Side-chain edits in a nanobody against aspartate 1-decarboxylase

The target, aspartate 1-decarboxylase: MRNLLRSKIHRAYITSTDADYIGSIIIDRELMDRADLWDYEKVLICDVTNGNRWETYVLPGDRGSGRVSVQGAGARLCDVGDCVIILSFDVSDRPVDPKMILVDRNNRFVEYLEGVPVEEPVH

The starting nanobody: DVQLVESGGGLVQPGGSLRLSCAASGFTGSIARMSWFRQAPGKEREFIGAINWKDGSTYYADSEKGRFTISRDNSKNTLYLQMNSLRPEDTAVYYCAALAYDDGRSGRSYEYWGQGTLVTVSS

Structure prediction before any mutation:
Amino acid sequence: MRNLLRSKIHRAYITSTDADYIGSIIIDRELMDRADLWDYEKVLICDVTNGNRWETYVLPGDRGSGRVSVQGAGARLCDVGDCVIILSFDVSDRPVDPKMILVDRNNRFVEYLEGVPVEEPVH
Amino acid sequence: DVQLVESGGGLVQPGGSLRLSCAASGFTGSIARMSWFRQAPGKEREFIGAINWKDGSTYYADSEKGRFTISRDNSKNTLYLQMNSLRPEDTAVYYCAALAYDDGRSGRSYEYWGQGTLVTVSS
């Protein structure tokens, strides 16, 4: 069994922080669906702006809101306006075809990023 | 049955104010968040803001900060949108939405929508 990249949101921007609230990251439901992220899924947040990294779980934000809100202890590791990469991993004994997305400065879906090819379906 | 019923729309002059209401009923689980959206003729639906249903904290889209205020009354299970200094560009159908967790599901939240209430800003 290996930990393999399953989901990636590339270069999203943090829209709010609240260190005193229950820890999570709230992510626009459109982005969660595009990247195949589920409620309560564990994610690694890589802050491109400051180099910090932390793990948390995901909760949905309103579809089309562009919301990326960091709550709890993670909010002490970032600021509003920081650029982040959000990653989720799968435990698998076979290659995974990851869902990787690029977003714009308003956290709108732009396109799927090309991953490494996995096994093609057999007819 | 889950129902979200908006009211309070109508015709108002530029510079005027309106308060919209959204009555929520029929939820079998907890409401996590309620939100306002709008859709002007020929445009995509636009997120206005949201309120955490438990603690009343709010999150607003950047584009409309300052003129609109979201509030709720938990005793009446009602969401409000106070709109001030209205402009002709605010003419739209205003929608209430809810994000909630219900019985018998895979742990994924569900989105519920009202039918909308029309706001017309015109002299």

The site on the target comprises helix residues R29 and D33, strand residues S16, I26, Y40, L59 to G61 and S69, and loop residues T15, Y21, I22, D39, D62 to S65 and R67. All structures and binding effects here are computed predictions, not experimental findings. Each mutant is built on and compared with the parent sequence, the best design so far.

Mutant 1. Is R33H/E111D predicted to strengthen or weaken binding? Result: to strengthen it greatly. In CDR1, the binder's R33 forms a salt bridge with target D62 and a hydrogen bond to the P60 backbone, but lies near the target's positive R67. H33 only grazes all three. In CDR3, D111 keeps the salt bridge to target R63 and loses the one to R29. Relief of charge repulsion may explain the gain, though neither edit is tested alone. Both are carried forward.

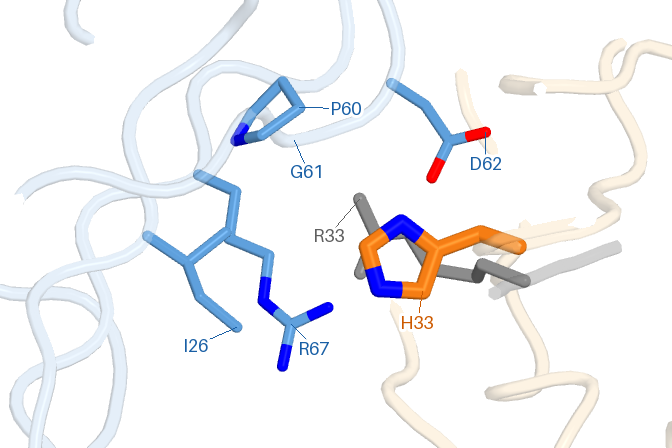
R33H, with the old side chain gray, the new one orange, and target I26, P60, G61, D62 and R67 blue. Here and below, any dashes link polar atoms that lie close in one sampled model; some don't hold up in repeat predictions, and the text doesn't count them.

Mutant 2. Is Y101F/S109V expected to hold the target as well as before? Result: no, far less well, with no reliable binding pose. Each CDR3 edit removes a hydroxyl: binder Y101 hydrogen-bonds to target D39, and binder S109 to target R29 and D39. Nonpolar replacements probably suit these charged partners poorly. The parent sequence stays.

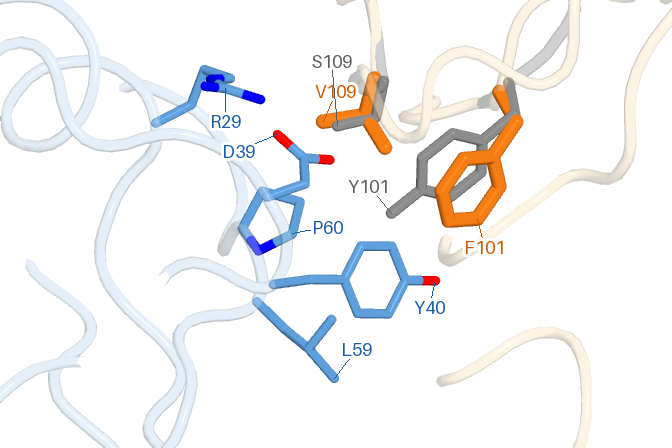
Y101F/S109V laid onto the parent's pose, near target R29, D39 and Y40.

Mutant 3. Weaker or stronger in the prediction: the binder with Y59D/Y101W? Result: much weaker, and it cannot be placed with confidence. In CDR2, binder Y59 hydrogen-bonds to target T15 and rests against S16 and R67. Aspartate lacks that broad ring, while tryptophan at 101 lacks tyrosine's hydroxyl for target D39. Either could be responsible, and neither is kept.

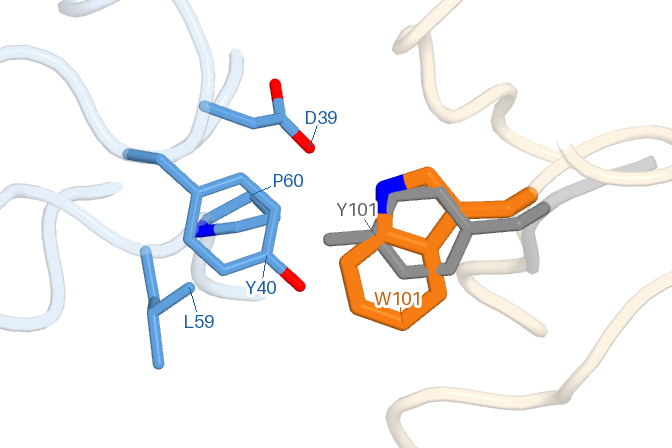
Y101W laid onto the parent's pose, near target D39, Y40, L59 and P60.

Mutant 4. One colleague expects H33S/R108K to bind more poorly, another more strongly; whom does the prediction support? Result: the first. In CDR3, binder R108 forms a salt bridge with target D33, whereas K108 finds no lasting partner. The nanobody adopts a different pose, its S33 brushing target D104 and V110, so the loss is hard to assign to one contact. Both edits are dropped.

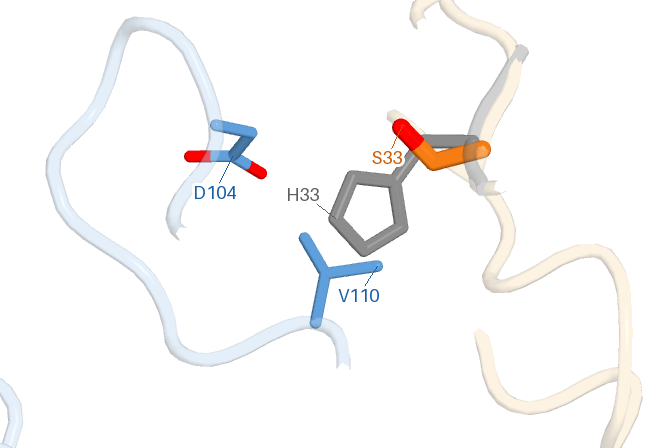
H33S near target D104 and V110, with the parent laid onto the new pose.

Mutant 5. Predicted gain, loss or no change from D55Y/S109M? Result: a large loss, with an uncertain pose. The binder's CDR2 residue D55 only skims target Y21, but S109 hydrogen-bonds to target R29 and D39. Methionine's long nonpolar side chain is a plausible cause, although the tyrosine may contribute. The parent sequence stands.

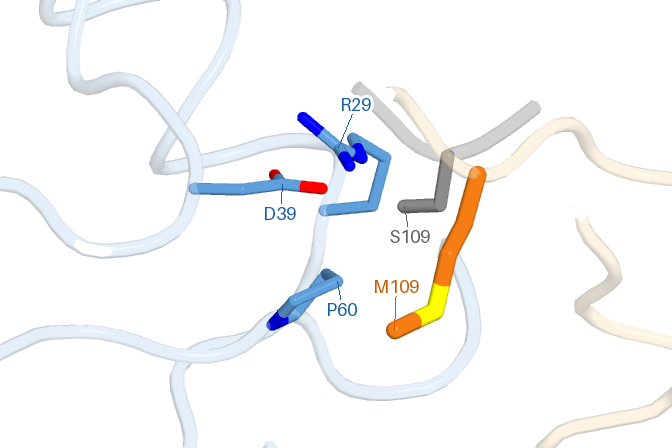
S109M beside target R29, D39 and P60.

Mutant 6. Is S35G predicted to strengthen or weaken binding? Result: to weaken it sharply, leaving no dependable pose. In CDR1, binder S35 sits against target D62 and hydrogen-bonds to it. Glycine removes the hydroxyl and makes the backbone more flexible, and either effect could matter. Serine stays.

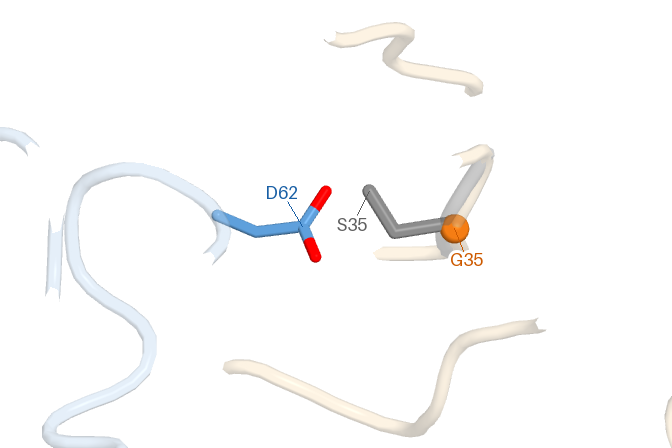
S35G laid onto the parent's pose, beside target D62.

Mutant 7. Does A32W hold the target as well as before in the model? Result: yes, and better. The binder's A32, in CDR1, has no regular contact, whereas W32 lies against target L59 and P60 and hydrogen-bonds to the P60 backbone. The indole seems to suit this patch by offering both a nonpolar face and an NH donor. Binder framework residue F37 loses its contact with target D62, but A32W joins the parent sequence.

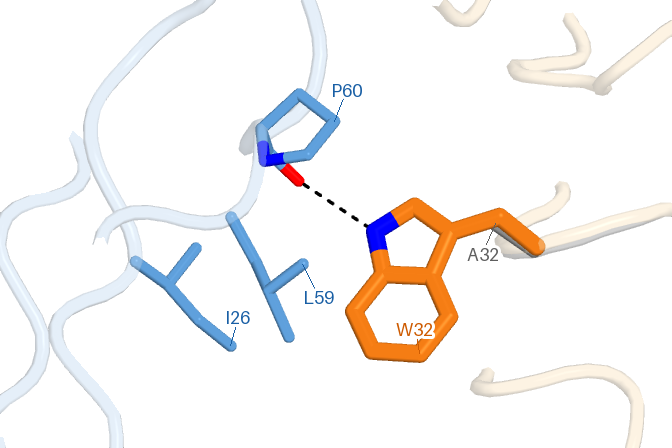
A32W beside target I26, L59 and P60.

Mutant 8. Weaker or stronger, as computed: the binder with N52L/Y101R? Result: far weaker, with no trustworthy pose. Leucine cannot reproduce the hydrogen bond from binder N52, in CDR2, to target Y21. Arginine at 101 could in principle pair with target D39, but may fit less well than tyrosine's ring. Neither edit is retained.

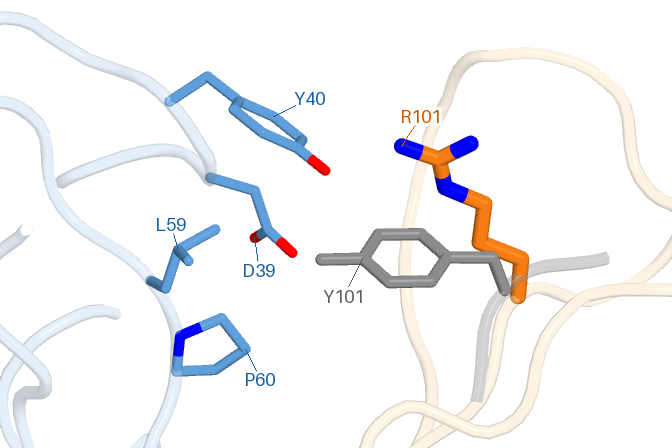
Y101R laid onto the parent's pose, near target D39 and Y40.

Mutant 9. A colleague asks whether H33Q/D111E binds more poorly or more strongly than the parent sequence; what is predicted? Result: more strongly. Binder H33 by now hydrogen-bonds to target D62, and Q33 bonds to both D62 and R67. An amide both donates and accepts hydrogen bonds, which plausibly suits these opposite charges. The restored binder E111 keeps the salt bridge to target R63, while binder N52 and D55 lose hydrogen bonds to target Y21. Both edits are carried forward, their separate shares unknown.

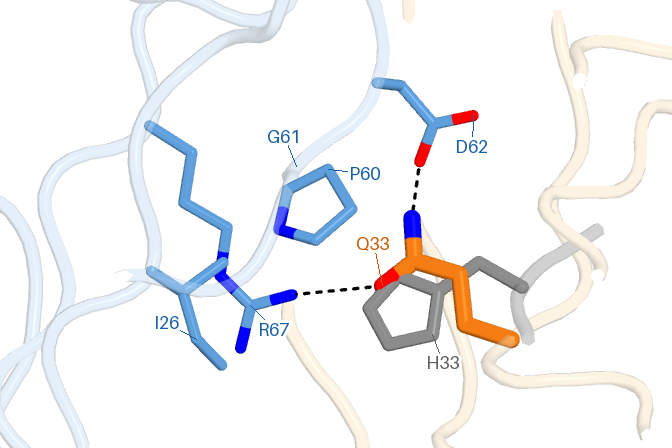
H33Q beside target P60, D62 and R67.

Mutant 10. Gain, loss or no change in modelled binding from Y101L/E111R? Result: a heavy loss, and the pose is unresolved. Binder Y101 now nestles against target D39 and Y40 and still hydrogen-bonds to D39, which leucine's side chain cannot do. E111R presumably turns attraction to target R63 into repulsion. Both are discarded.

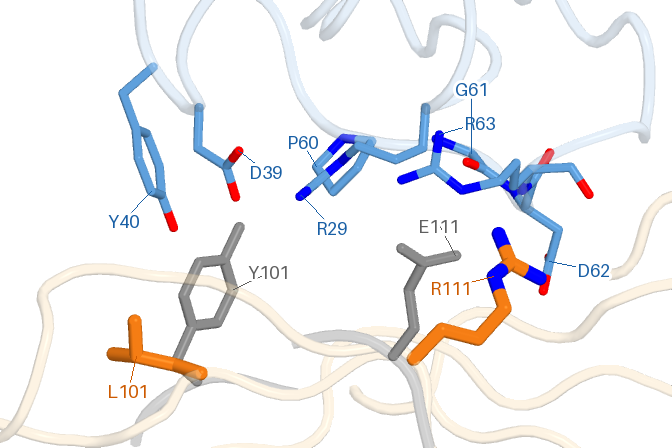
Y101L/E111R laid onto the parent's pose, near target R29, D39, Y40 and R63.

Mutant 11. Is S109D predicted to strengthen or weaken binding? Result: to weaken it greatly, with no convincing placement. Binder S109 hydrogen-bonds to target R29 and D39 through both backbone and side chain. Aspartate might attract the arginine, but it cannot ordinarily donate a side-chain hydrogen bond and probably repels D39. S109 remains.

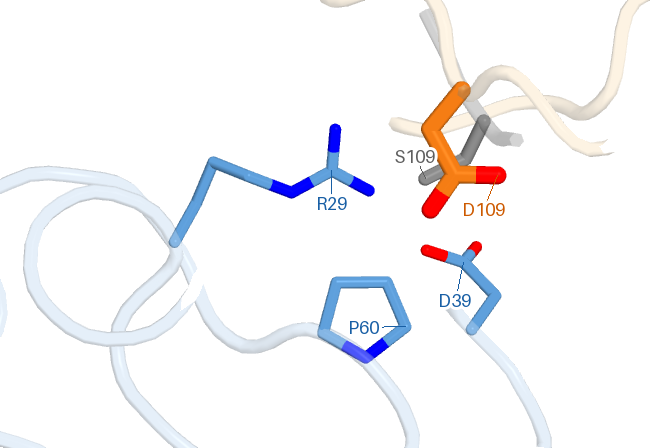
S109D laid onto the parent's pose, near target R29, D39 and P60.

Mutant 12. Is W32I expected to hold on as well as the parent sequence? Result: no, much less well, and its pose is doubtful. Binder W32 now covers target I26, L59 and P60. Isoleucine, like the earlier alanine, lacks the wide ring and its donor for the P60 backbone, suggesting that hydrophobicity alone is insufficient. Tryptophan is kept.

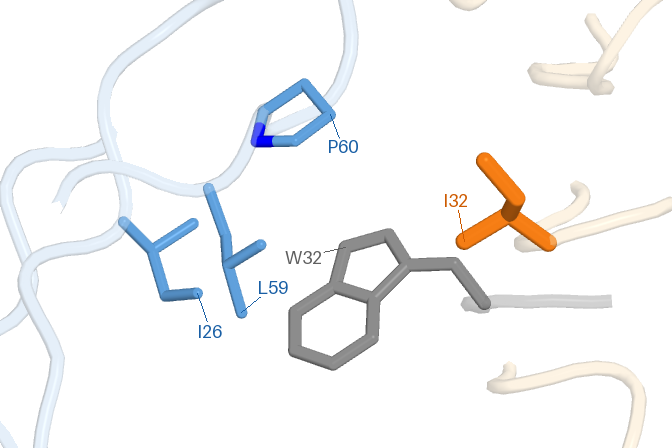
W32I beside target I26, L59 and P60.

Mutant 13. Weaker or stronger in the model: the binder with E111Y? Result: far weaker, without a reliable pose. Glutamate and aspartate at binder position 111 both form a salt bridge with target R63. Tyrosine is neutral and bulkier, so lost charge pairing, perhaps with crowding, is a likely cause. E111 stays.

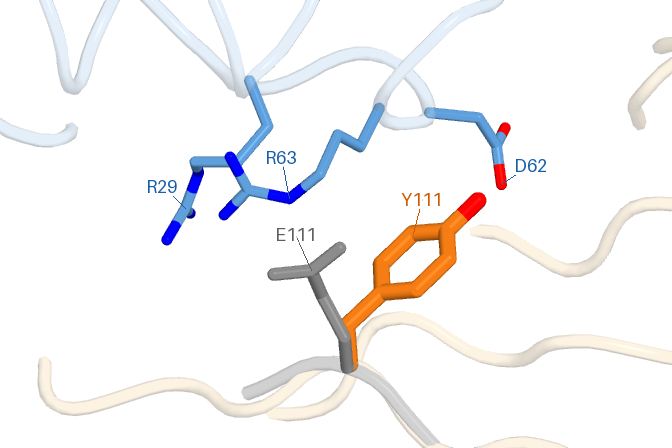
E111Y laid onto the parent's pose, near target R29, D62 and R63.

Mutant 14. Colleagues disagree over whether R108I/S109T binds more poorly or more strongly; which is predicted? Result: much more poorly. Binder I108 loses the salt bridge to target D33, even as it removes a positive charge near target R29 and R63. Binder T109 hydrogen-bonds to target R29 but no longer to D39, and binder Y101 also loses D39. Threonine's extra methyl may disturb this network, but the edits cannot be separated. Neither is adopted.

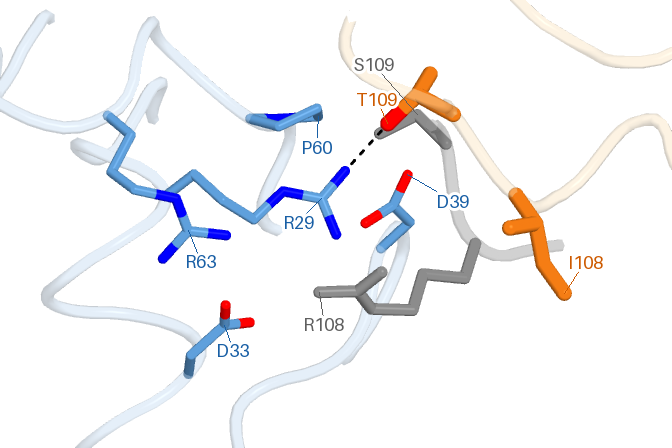
R108I/S109T beside target R29, D33, D39 and R63.

Mutant 15. Computed gain, loss or no change from Y101A/G107R? Result: a large loss. Binder A101 gives up tyrosine's contacts with target D39 and Y40. In CDR3, R107 merely grazes those residues, as glycine does, and apparently offers no compensation. The parent sequence is unchanged.

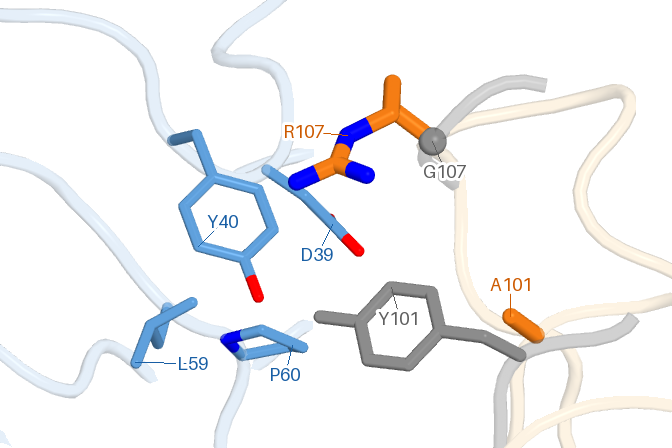
Y101A/G107R beside target D39, Y40, L59 and P60.

Mutant 16. Is D55R/Y59E predicted to strengthen or weaken binding? Result: to weaken it severely. Binder R55 keeps contact with target Y21, loses I22 and hydrogen-bonds to the D20 backbone. Binder E59 hydrogen-bonds to target T15 and S16 and forms a salt bridge with R67. Binder F47 and S57 lose packing against target D62 and Y21, respectively. These mixed changes do not readily explain so large a drop. The pair is set aside.

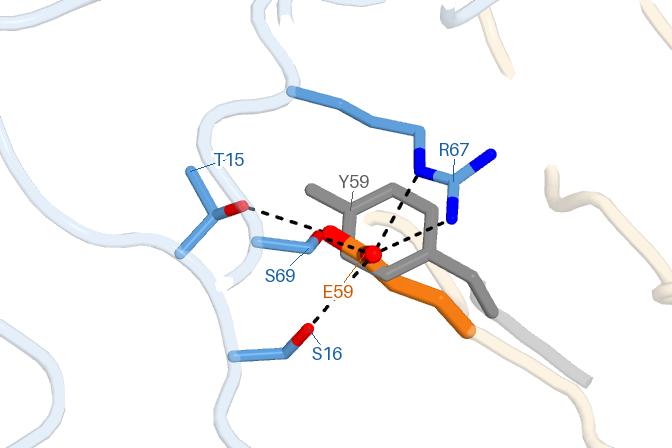
Y59E beside target T15, S16, R67 and S69.

Mutant 17. Does Q33E/R108K hold the target as well as before in the prediction? Result: no, far less well, with no settled pose. Glutamate replaces the binder's amide with a negative charge that may repel target D62. Lysine keeps the charge at 108 but may not reproduce arginine's bridge to target D33, as in mutant 4. Both are dropped.

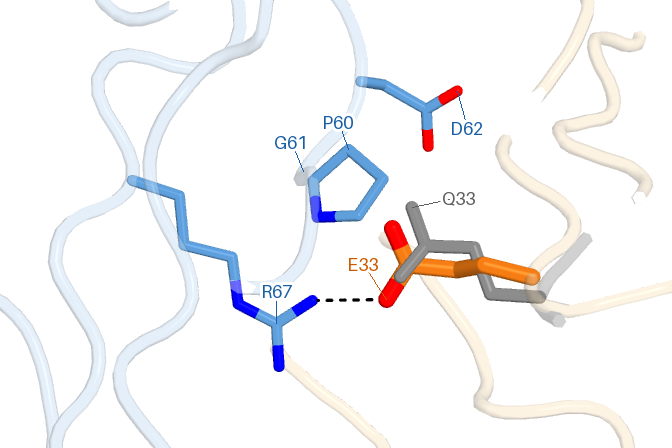
Q33E beside target P60, G61, D62 and R67.

Mutant 18. Predicted gain, loss or no change from S35T? Result: a large loss. Binder T35 keeps the hydrogen bond to target D62 and now presses against it, as does binder L99, while binder D55 loses target I22. The contacts offer no clear explanation, although the losses with both glycine and threonine suggest a narrow size tolerance. Serine stays.

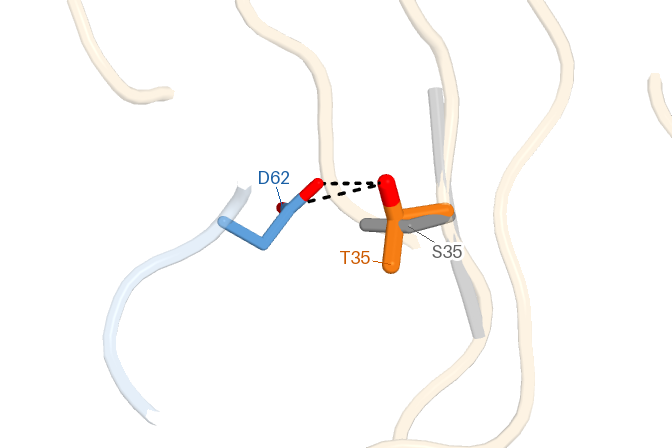
S35T beside target D62.

The best design overall is mutant 9, which differs from the start by A32W/R33Q and is predicted to bind far better: DVQLVESGGGLVQPGGSLRLSCAASGFTGSIWQMSWFRQAPGKEREFIGAINWKDGSTYYADSEKGRFTISRDNSKNTLYLQMNSLRPEDTAVYYCAALAYDDGRSGRSYEYWGQGTLVTVSS

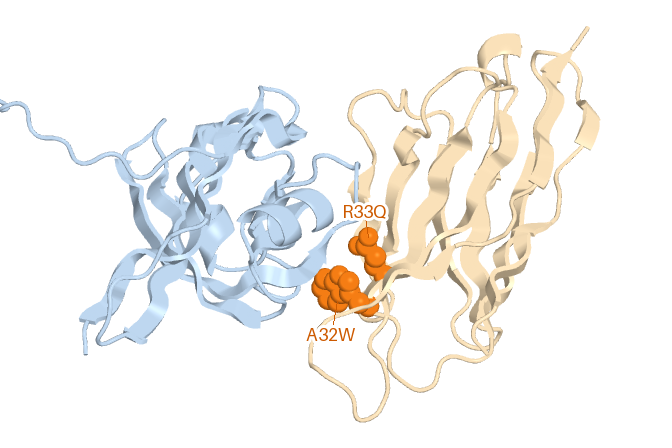
The final complex, with the target pale blue, the binder pale orange, and the changed binder side chains W32 and Q33 as orange spheres.

What, then, does this target want? In the binder's CDR1, the predictions favor tryptophan at 32, spanning target I26, L59 and P60, and serine at 35 for target D62. In CDR3, they favor serine at 109, linking target R29 and D39, and an acidic residue at 111 for target R63. Single edits support each of these choices.

Paired edits point less firmly to a neutral amide at binder position 33 between target D62 and R67, tyrosine at 59 against target T15, S16 and R67, tyrosine at 101 for target D39 and Y40, and arginine at 108 for target D33. The predictions disfavor a smaller aliphatic residue at 32, resizing either serine, and removing the negative charge at 111. They also suggest caution with charged side chains at 33 and 109, where a target acid and arginine sit close together and attracting one risks repelling the other.